Editing a minibinder against the protease Prp

The target was Prp, a ribosomal processing cysteine protease from Aminomonas paucivorans. Its site spanned helices, neighboring strands and a loop, mixing charged side chains with nonpolar patches.

Target sequence, possibly a single domain: MTSVRLFLEAGELVGLEAQGHAGFAPRGRDIVCAAVSVLVQTLELGMEDVIREPSLRIQCDPRKALRRVIWKRSDDPRVTALGETIRLALKAVAEAHPKQVCIVEVERDEANS

Starting binder, a helical chain of 79 residues: NEEEELAEAEDELVRQYMRFLRRRARRLAREGEDPENIIARMIMSARAIARYIAGYDDEDLEEALDEFEEDLREIVENN

Backbone model:
């Protein structure tokens, strides 16, 4: 099972954290994990290589199969558009495959919303 | 046969993606990102493609990623 935490501030995506252990995953039956992985890597590519968002932080812990991608809320409409696009796509995958993907949206108000 | 042609195409996909990731690692290293974080990010990206799209079993995956990690360490050490 792959777990995804979507971090929101005022309804806007400001990051995500994807985590999953390598489980039983026969060839051809892991297309859901492939979809999640590609969506997360696309978010990373767009934020880092296309937009060049200066507040972007990307960290991985391979032992926990964890990838964290976070940024500060931005006035850049490209950041908003990319974030909303990836959020919608991830939710669609999870709704179609709830046994393989679990998504939790976390409204992050560090007491300073 | 089709099975052999598919397996070769999947190996080529993994090699092409690893070439892309090596170029990306080189850029990130020159931009000053922490070397261990670069390696971890590229390894997890390559693992996902090799495992979930190309369907590598555990043995082939470990071998490919060990070799890839060696390449990455050289890249981050040499900028």
């Amino acid at each position: 099972m792959t777990s995804v935490r979507l971090f929101l501030e005022a309804g806007e995506l400001v990051g995500l954290e994807a985590q999953g252990h390598a489980g039983f995953a026969p060839r051809g039956r892991d297309i859901v994990c492939a979809a999640v992985s590609v969506l997360v890597q696309t978010l990373e590519l767009g934020m880092e290589d296309v937009i060049r968002e200066p507040s972007l932080r990307i960290q991985c812990d391979p032992r926990k199969a964890l990838r964290r991608v976070i940024w500060k809320r931005s006035d850049d409409p490209r950041v908003t558009a990319l974030g909303e696009t990836i959020r919608l796509a991830l939710k669609a995958v999870a709704e179609a495959h709830p046994k393989q993907v679990c998504i939790v949206e976390v409204e992050r108000d560090e007491a300073n919303s | 046969n089709e099975e052999e042609e598919l397996a070769e195409a999947e190996d080529e996909l993994v090699r092409q993606y690893m070439r892309f990731l090596r170029r990306r690692a080189r850029r990130l290293a020159r931009e000053g990102e922490d070397p261990e974080n670069i390696i971890a990010r590229m390894i997890m990206s390559a693992r996902a493609i090799a495992r979930y799209i190309a369907g590598y079993d555990d043995e082939d995956l470990e071998e490919a990623l060990d070799e890839f990690e060696e390449d990455l360490r050289e890249i981050v050490e040499n900028n």

All structures and binding outcomes here were computed, not measured. Each candidate edited the binder and was compared with the working design, the best so far.

Aspartate in place of Ser45 likely left complex formation unaffected and was not kept. On the binder's second helix, serine had hydrogen-bonded to the target's Arg67. Aspartate made that a salt bridge and packed against target Gln41, but repulsion from target Glu44 may have canceled the benefit.

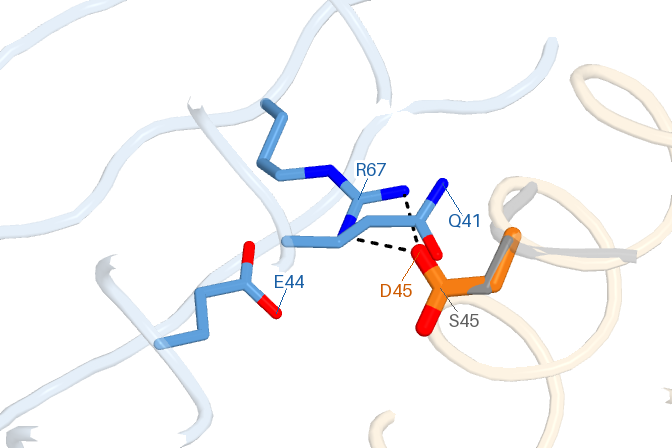
Aspartate in place of Ser45 near target Gln41, Glu44 and Arg67, with the old side chain gray, the new one orange and target residues blue. The close-ups each come from a single predicted structure, whose polar contacts are dashed; the discussion ignores those that don't recur across predictions.

Introducing aspartate in place of Asn37 left predicted affinity about the same, so the working design stood. This second-helix position lost its hydrogen bond to the backbone of target Ile58, a bond that apparently mattered little.

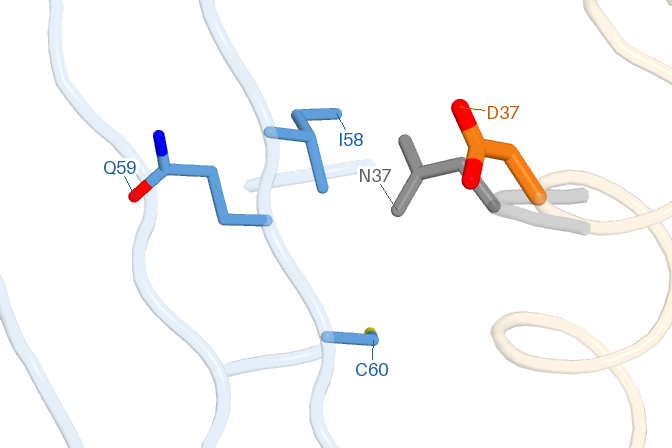
Aspartate in place of Asn37 near target Ile58, Gln59 and Cys60.

Modelling valine in place of Ala29, lysine in place of Glu33, asparagine in place of Tyr52 and proline in place of Asp57 suggested better binding. This became the working design. In the binder's first loop, Lys33 turned repulsion from target Glu48 into a salt bridge. Asn52 packed against target Asp30, Cys33 and Ala34 as tyrosine had, while positions 29 and 57 made no lasting contact. The charge reversal was a plausible cause, but was not tested alone.

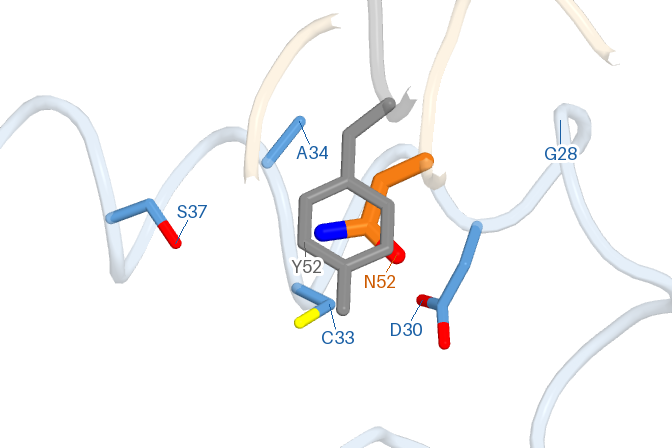
Asparagine in place of Tyr52 near target Asp30, Cys33 and Ala34.

The candidate with aspartate in place of Arg41 probably bound far more loosely and was dropped. From the second helix, arginine had formed salt bridges with target Glu44 and Glu48, packed against Ile58 and Cys60, and hydrogen-bonded to Arg67 through backbone. No reliable complex emerged with aspartate, presumably because a short acid faced two other acids.

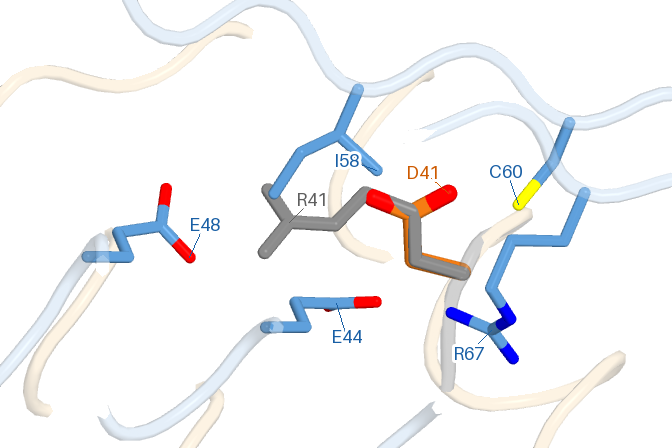
Aspartate in place of Arg41, laid onto the earlier pose, near target Glu44, Glu48 and Ile58.

Glutamate in place of Ala40, aspartate in place of Ser45 and valine in place of Ala48 likely favored complex formation, and all were kept. Both alanines had only grazed the target. Now Glu40 packed against the target's Pro62 and Val48 against its Ala34 and Ser37, while Asp45 again paired with its Arg67. Since aspartate alone had made little difference earlier, fuller packing along the second helix was a reasonable explanation.

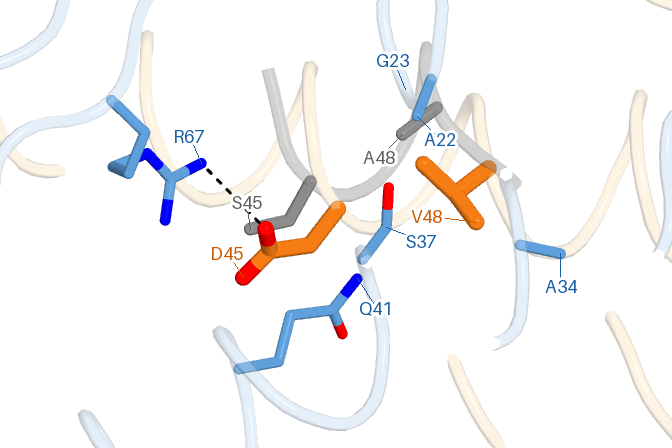
Aspartate in place of Ser45 and valine in place of Ala48 near target Ala34, Ser37, Gln41 and Arg67.

Introducing glutamate in place of Arg51 lowered predicted affinity, so arginine stayed. Both side chains only brushed the target around Gly28 and Arg29. The binder's Ala54 did lose a backbone hydrogen bond to that Arg29, hinting at a disturbance near the end of the second helix.

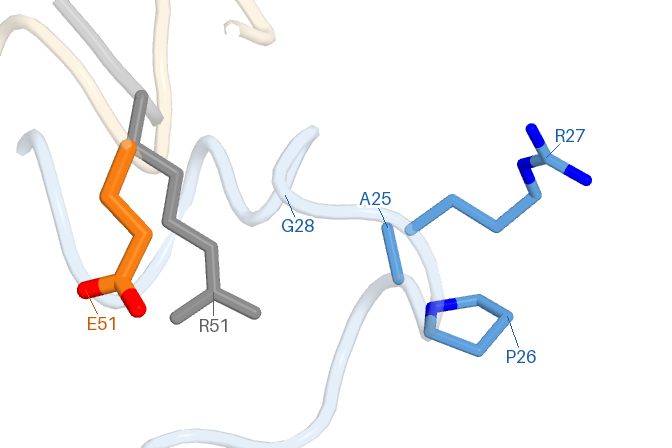
Glutamate in place of Arg51 near target Pro26, Arg27 and Gly28.

Modelling isoleucine in place of Glu40 suggested better binding, and the edit was carried forward. Both residues packed against target Pro62, but a hydrocarbon side chain probably suited that nonpolar ring better than an acid did. The binder's Arg41 also shifted its packing from target Arg67 to Cys60.

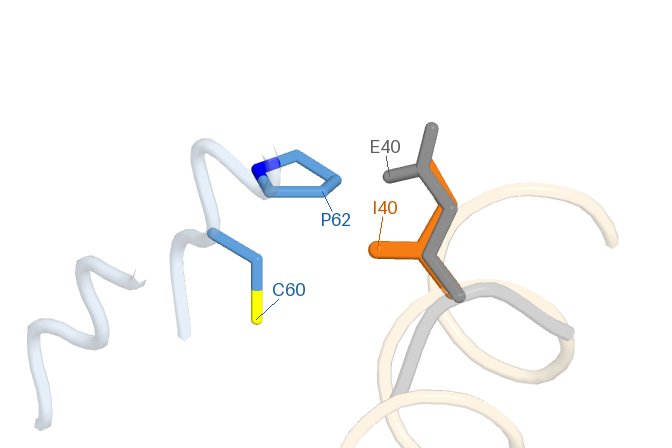
Isoleucine in place of Glu40 near target Cys60 and Pro62.

With tyrosine in place of Glu10, phenylalanine in place of Arg24 and isoleucine in place of Arg27, binding was probably far looser, and the candidate was discarded. These first-helix positions had all made salt bridges: Glu10 with target Arg29, Arg24 with target Glu48 and Asp49, and Arg27 with that same Asp49. Uncharged replacements could supply none of these, and the model found no convincing pose.

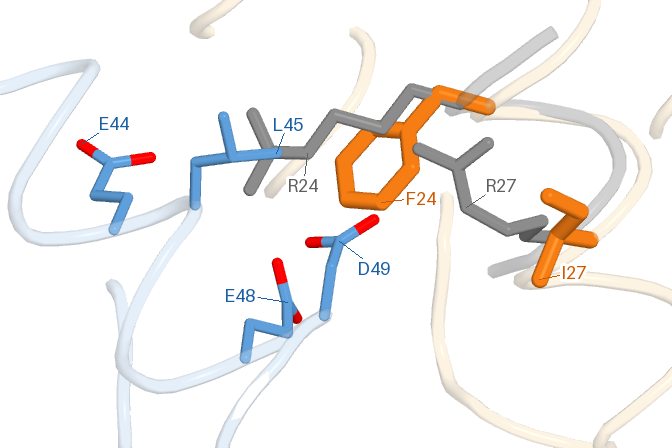
Phenylalanine in place of Arg24 and isoleucine in place of Arg27, laid onto the earlier pose, near target Leu45, Glu48 and Asp49.

Alanine in place of Arg27 likely disfavored complex formation and was not kept. The salt bridge to target Asp49 disappeared, and the binder's Glu31 now lay close to that acid. A positive charge here seemed useful in its own right.

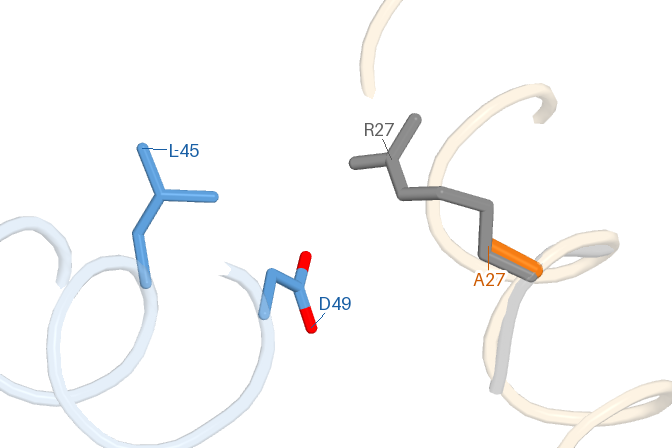
Alanine in place of Arg27 near target Leu45 and Asp49.

Introducing phenylalanine in place of Ile53 sharply lowered predicted affinity, so isoleucine remained. From the second helix, it had packed against target Ala34 and made a backbone hydrogen bond with target Arg29. Phenylalanine kept neither, and neighboring backbone bonds rearranged, suggesting that the ring fitted poorly.

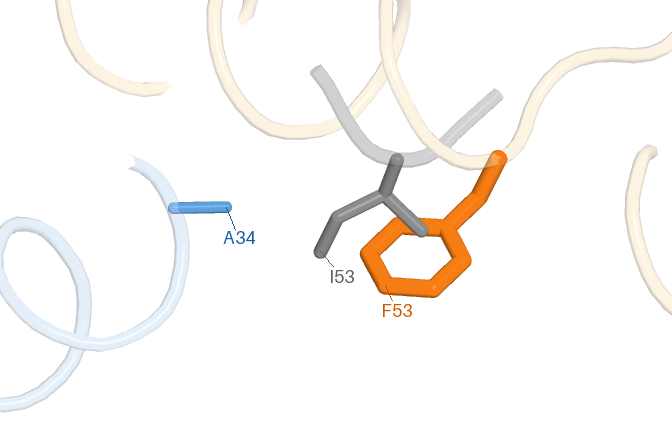
Phenylalanine in place of Ile53 near target Ala34.

Modelling glutamate in place of Arg15, asparagine in place of Asp45, phenylalanine in place of Ile49 and tyrosine in place of Asn52 suggested poorer binding, and none was kept. Asn45 reduced the salt bridge with target Arg67 to a hydrogen bond, and position 15 stayed off the interface. Phe49 gained packing against target Val38, and Tyr52 against target Cys33. More contact did not ensure a better prediction, and the responsible edit remained unclear.

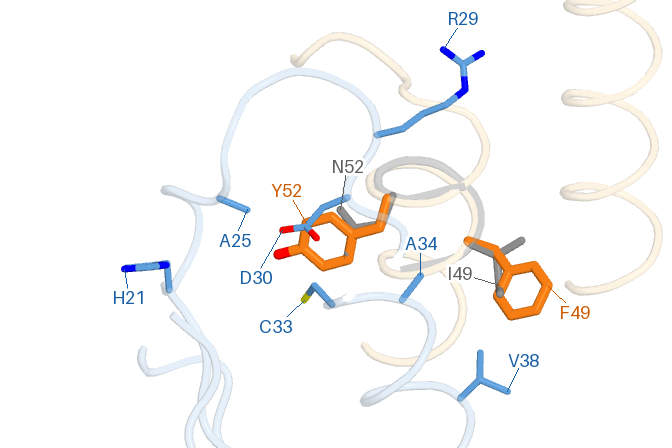
Tyrosine in place of Asn52 and phenylalanine in place of Ile49 near target Asp30, Cys33, Ala34 and Val38.

The candidate with aspartate in place of Glu31, glutamine in place of Arg41 and histidine in place of Asp45 probably bound far more loosely and was dropped. The original residues had formed salt bridges with the target's Arg52, Glu48 and Arg67, respectively, and the variant could not be placed confidently. Losing Arg41 was a natural suspect, given the earlier aspartate result, though all three edits could have contributed.

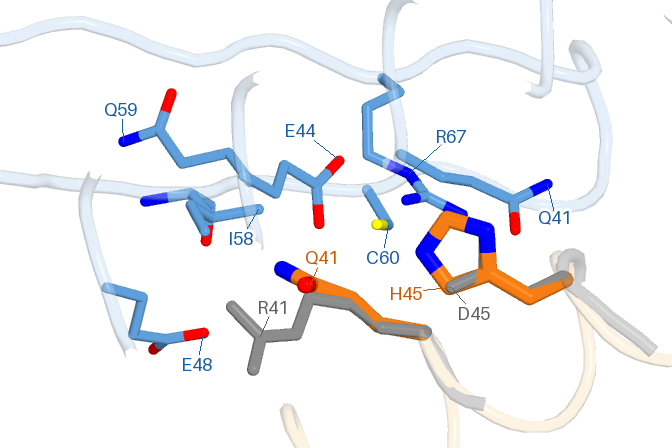
Glutamine in place of Arg41 and histidine in place of Asp45, laid onto the earlier pose, near target Glu44, Glu48 and Arg67.

Leucine in place of Ile38 likely favored complex formation and joined the working design. Neither residue made steady contact with the target, so the interface offered no explanation. Leucine generally suits helices better than isoleucine and may have steadied the second helix.

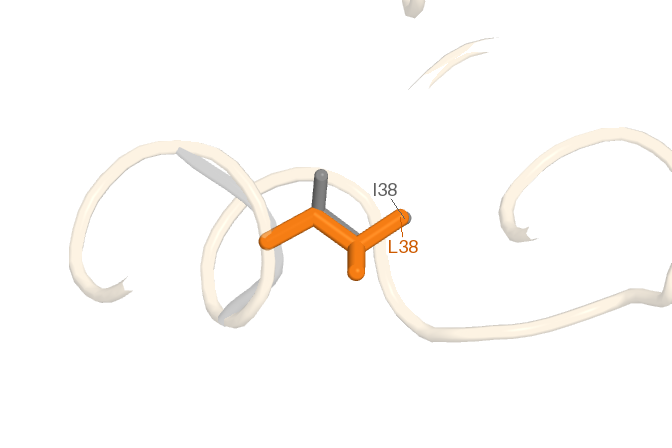
Leucine in place of Ile38, with no target residue close enough to draw.

Introducing threonine in place of Glu31, arginine in place of Ile49 and methionine in place of Arg51 greatly lowered predicted affinity, leaving the working design as it was. Glu31 had paired with target Arg52, Ile49 had grazed target Val38, and Arg51 had contacted target Pro26 and Gly28. No dependable pose remained. Placing a charge beside nonpolar Val38 may have been costly, but that edit was not isolated.

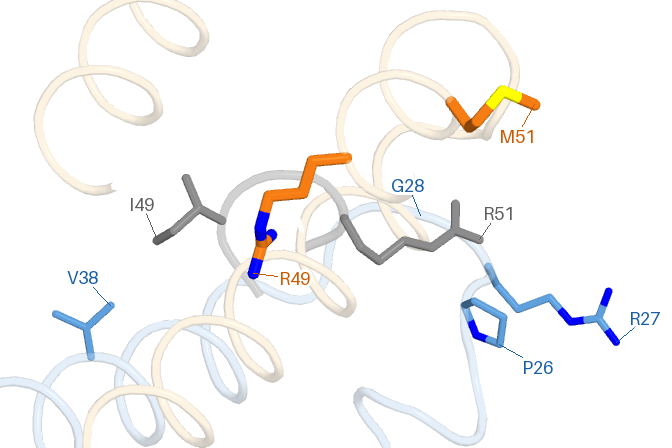
Methionine in place of Arg51 and arginine in place of Ile49, laid onto the earlier pose, near target Pro26, Gly28 and Val38.

Modelling leucine in place of Tyr17 suggested much poorer binding, so tyrosine stayed. It had reached from the first helix to hydrogen-bond with target Gln41. Leucine, shorter and lacking a hydroxyl, scarcely met that residue, and the binder's Val48 lost its packing against target Ala34 and Ser37. Tyrosine may therefore have helped seat both helices.

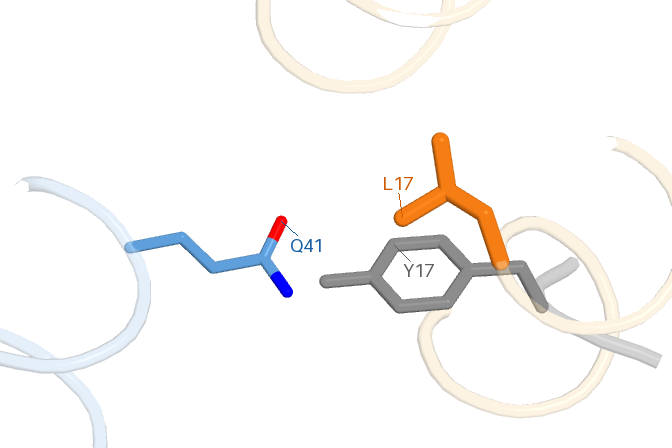
Leucine in place of Tyr17 near target Gln41.

With serine in place of Glu31, lysine in place of Ile40 and phenylalanine in place of Met42, binding was probably tighter, and this became the working design. Lys40 packed against target Cys60 as well as Pro62, plausibly through its long hydrocarbon stem. Position 42 stayed off the interface, and Ser31 gave up the salt bridge to target Arg52. That bridge seemed dispensable, although no single edit could be credited with the gain.

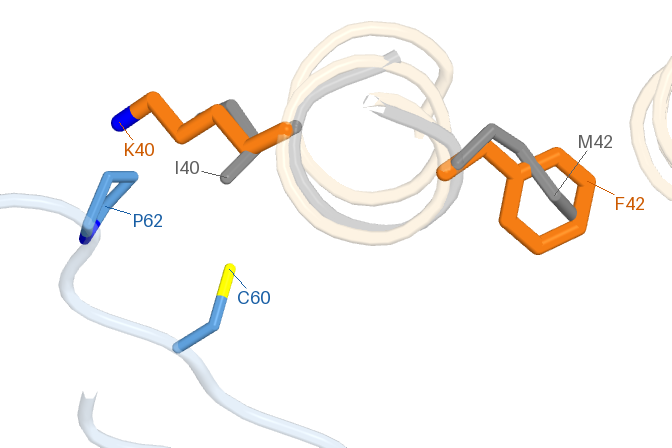
Lysine in place of Ile40 and phenylalanine in place of Met42, with target Cys60 and Pro62.

Lysine in place of Arg24 likely disfavored complex formation strongly and was not kept. It preserved the salt bridges to target Glu48 and Asp49 but lost the packing against target Leu45, while the binder's Lys33 lost hold of Glu48. Charge alone seemed insufficient, and arginine's broad, flat tip may have helped organize these contacts.

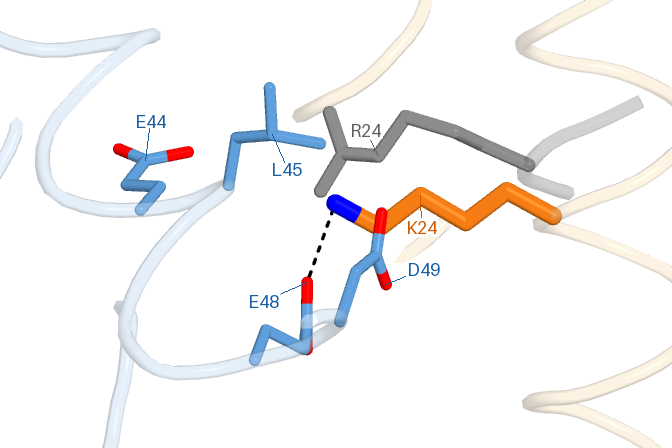
Lysine in place of Arg24 near target Leu45, Glu48 and Asp49.

Introducing alanine in place of Glu10, lysine in place of Leu28, aspartate in place of Asn52 and glutamate in place of Asp60 sharply lowered predicted affinity, and the set was discarded. Positions 10 and 60 had no steady target contact before or after. On the first helix, Lys28 added salt bridges to target Glu48 and Asp49, but the binder's Lys33 lost its own. Asp52 only brushed target Asp30, where asparagine had packed. Competition between the lysines or repulsion between the aspartates could have been responsible.

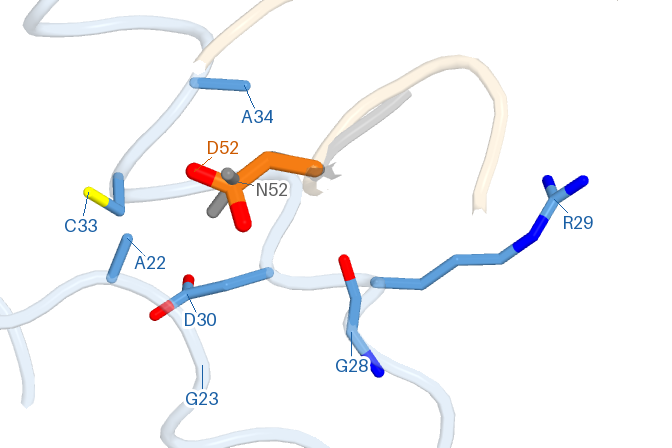
Aspartate in place of Asn52 near target Arg29, Asp30 and Ala34.

Modelling leucine in place of Phe20, aspartate in place of Arg27 and leucine in place of Lys40 suggested poorer binding, so none was kept. Leu40 preserved the packing against target Cys60 and Pro62. On the first helix, however, position 20 lost contact with target Leu45, and position 27 lost its salt bridge to target Asp49. The latter echoed the alanine result, though the effects could not be separated.

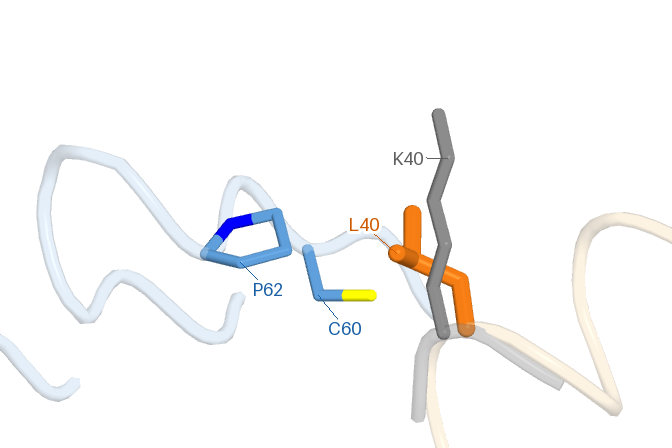
Leucine in place of Lys40 near target Cys60 and Pro62.

The best design overall was the one completed by Ser31, Lys40 and Phe42. It also carried Val29, Lys33, Leu38, Asp45, Val48, Asn52 and Pro57. Its interface was modelled with confidence, and it was predicted to bind far better than the starting design.

Final sequence: NEEEELAEAEDELVRQYMRFLRRRARRLVRSGKDPENLIKRFIMDARVIARNIAGYPDEDLEEALDEFEEDLREIVENN

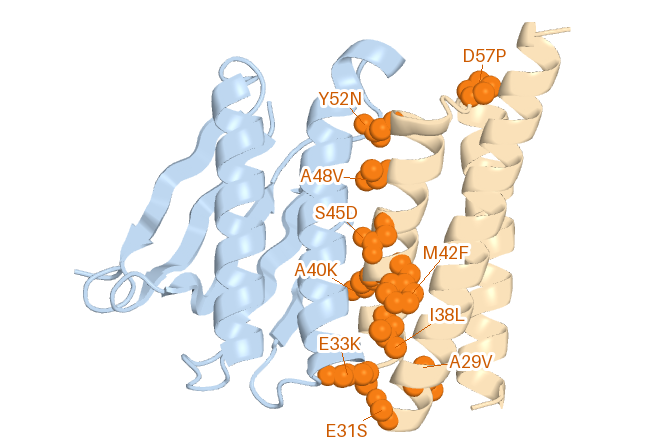
The whole final complex, with the target pale blue, the binder pale orange and side chains that differ from the start as orange spheres.

The predictions favored a binder that met the target's acidic patch of Glu44, Glu48 and Asp49 with arginines at positions 24, 27 and 41. They also favored tyrosine at 17 to hydrogen-bond with target Gln41, isoleucine at 53 against target Ala34, arginine over glutamate at 51, and leucine at 38, away from the interface.

Support was less direct for the binder's Lys33 beside target Glu48, Phe20 against target Leu45, Val48 against target Ala34 and Ser37, and neutral Asn52 beside target Asp30. Position 40 appeared to suit a side chain with enough hydrocarbon to cover target Pro62, next to the binder's unedited Met44. The clearest things to avoid, by these predictions, were an acid at 41 or 51, loss of the positive charge at 27, phenylalanine at 53, and the seemingly mild swaps to leucine at 17 and lysine at 24.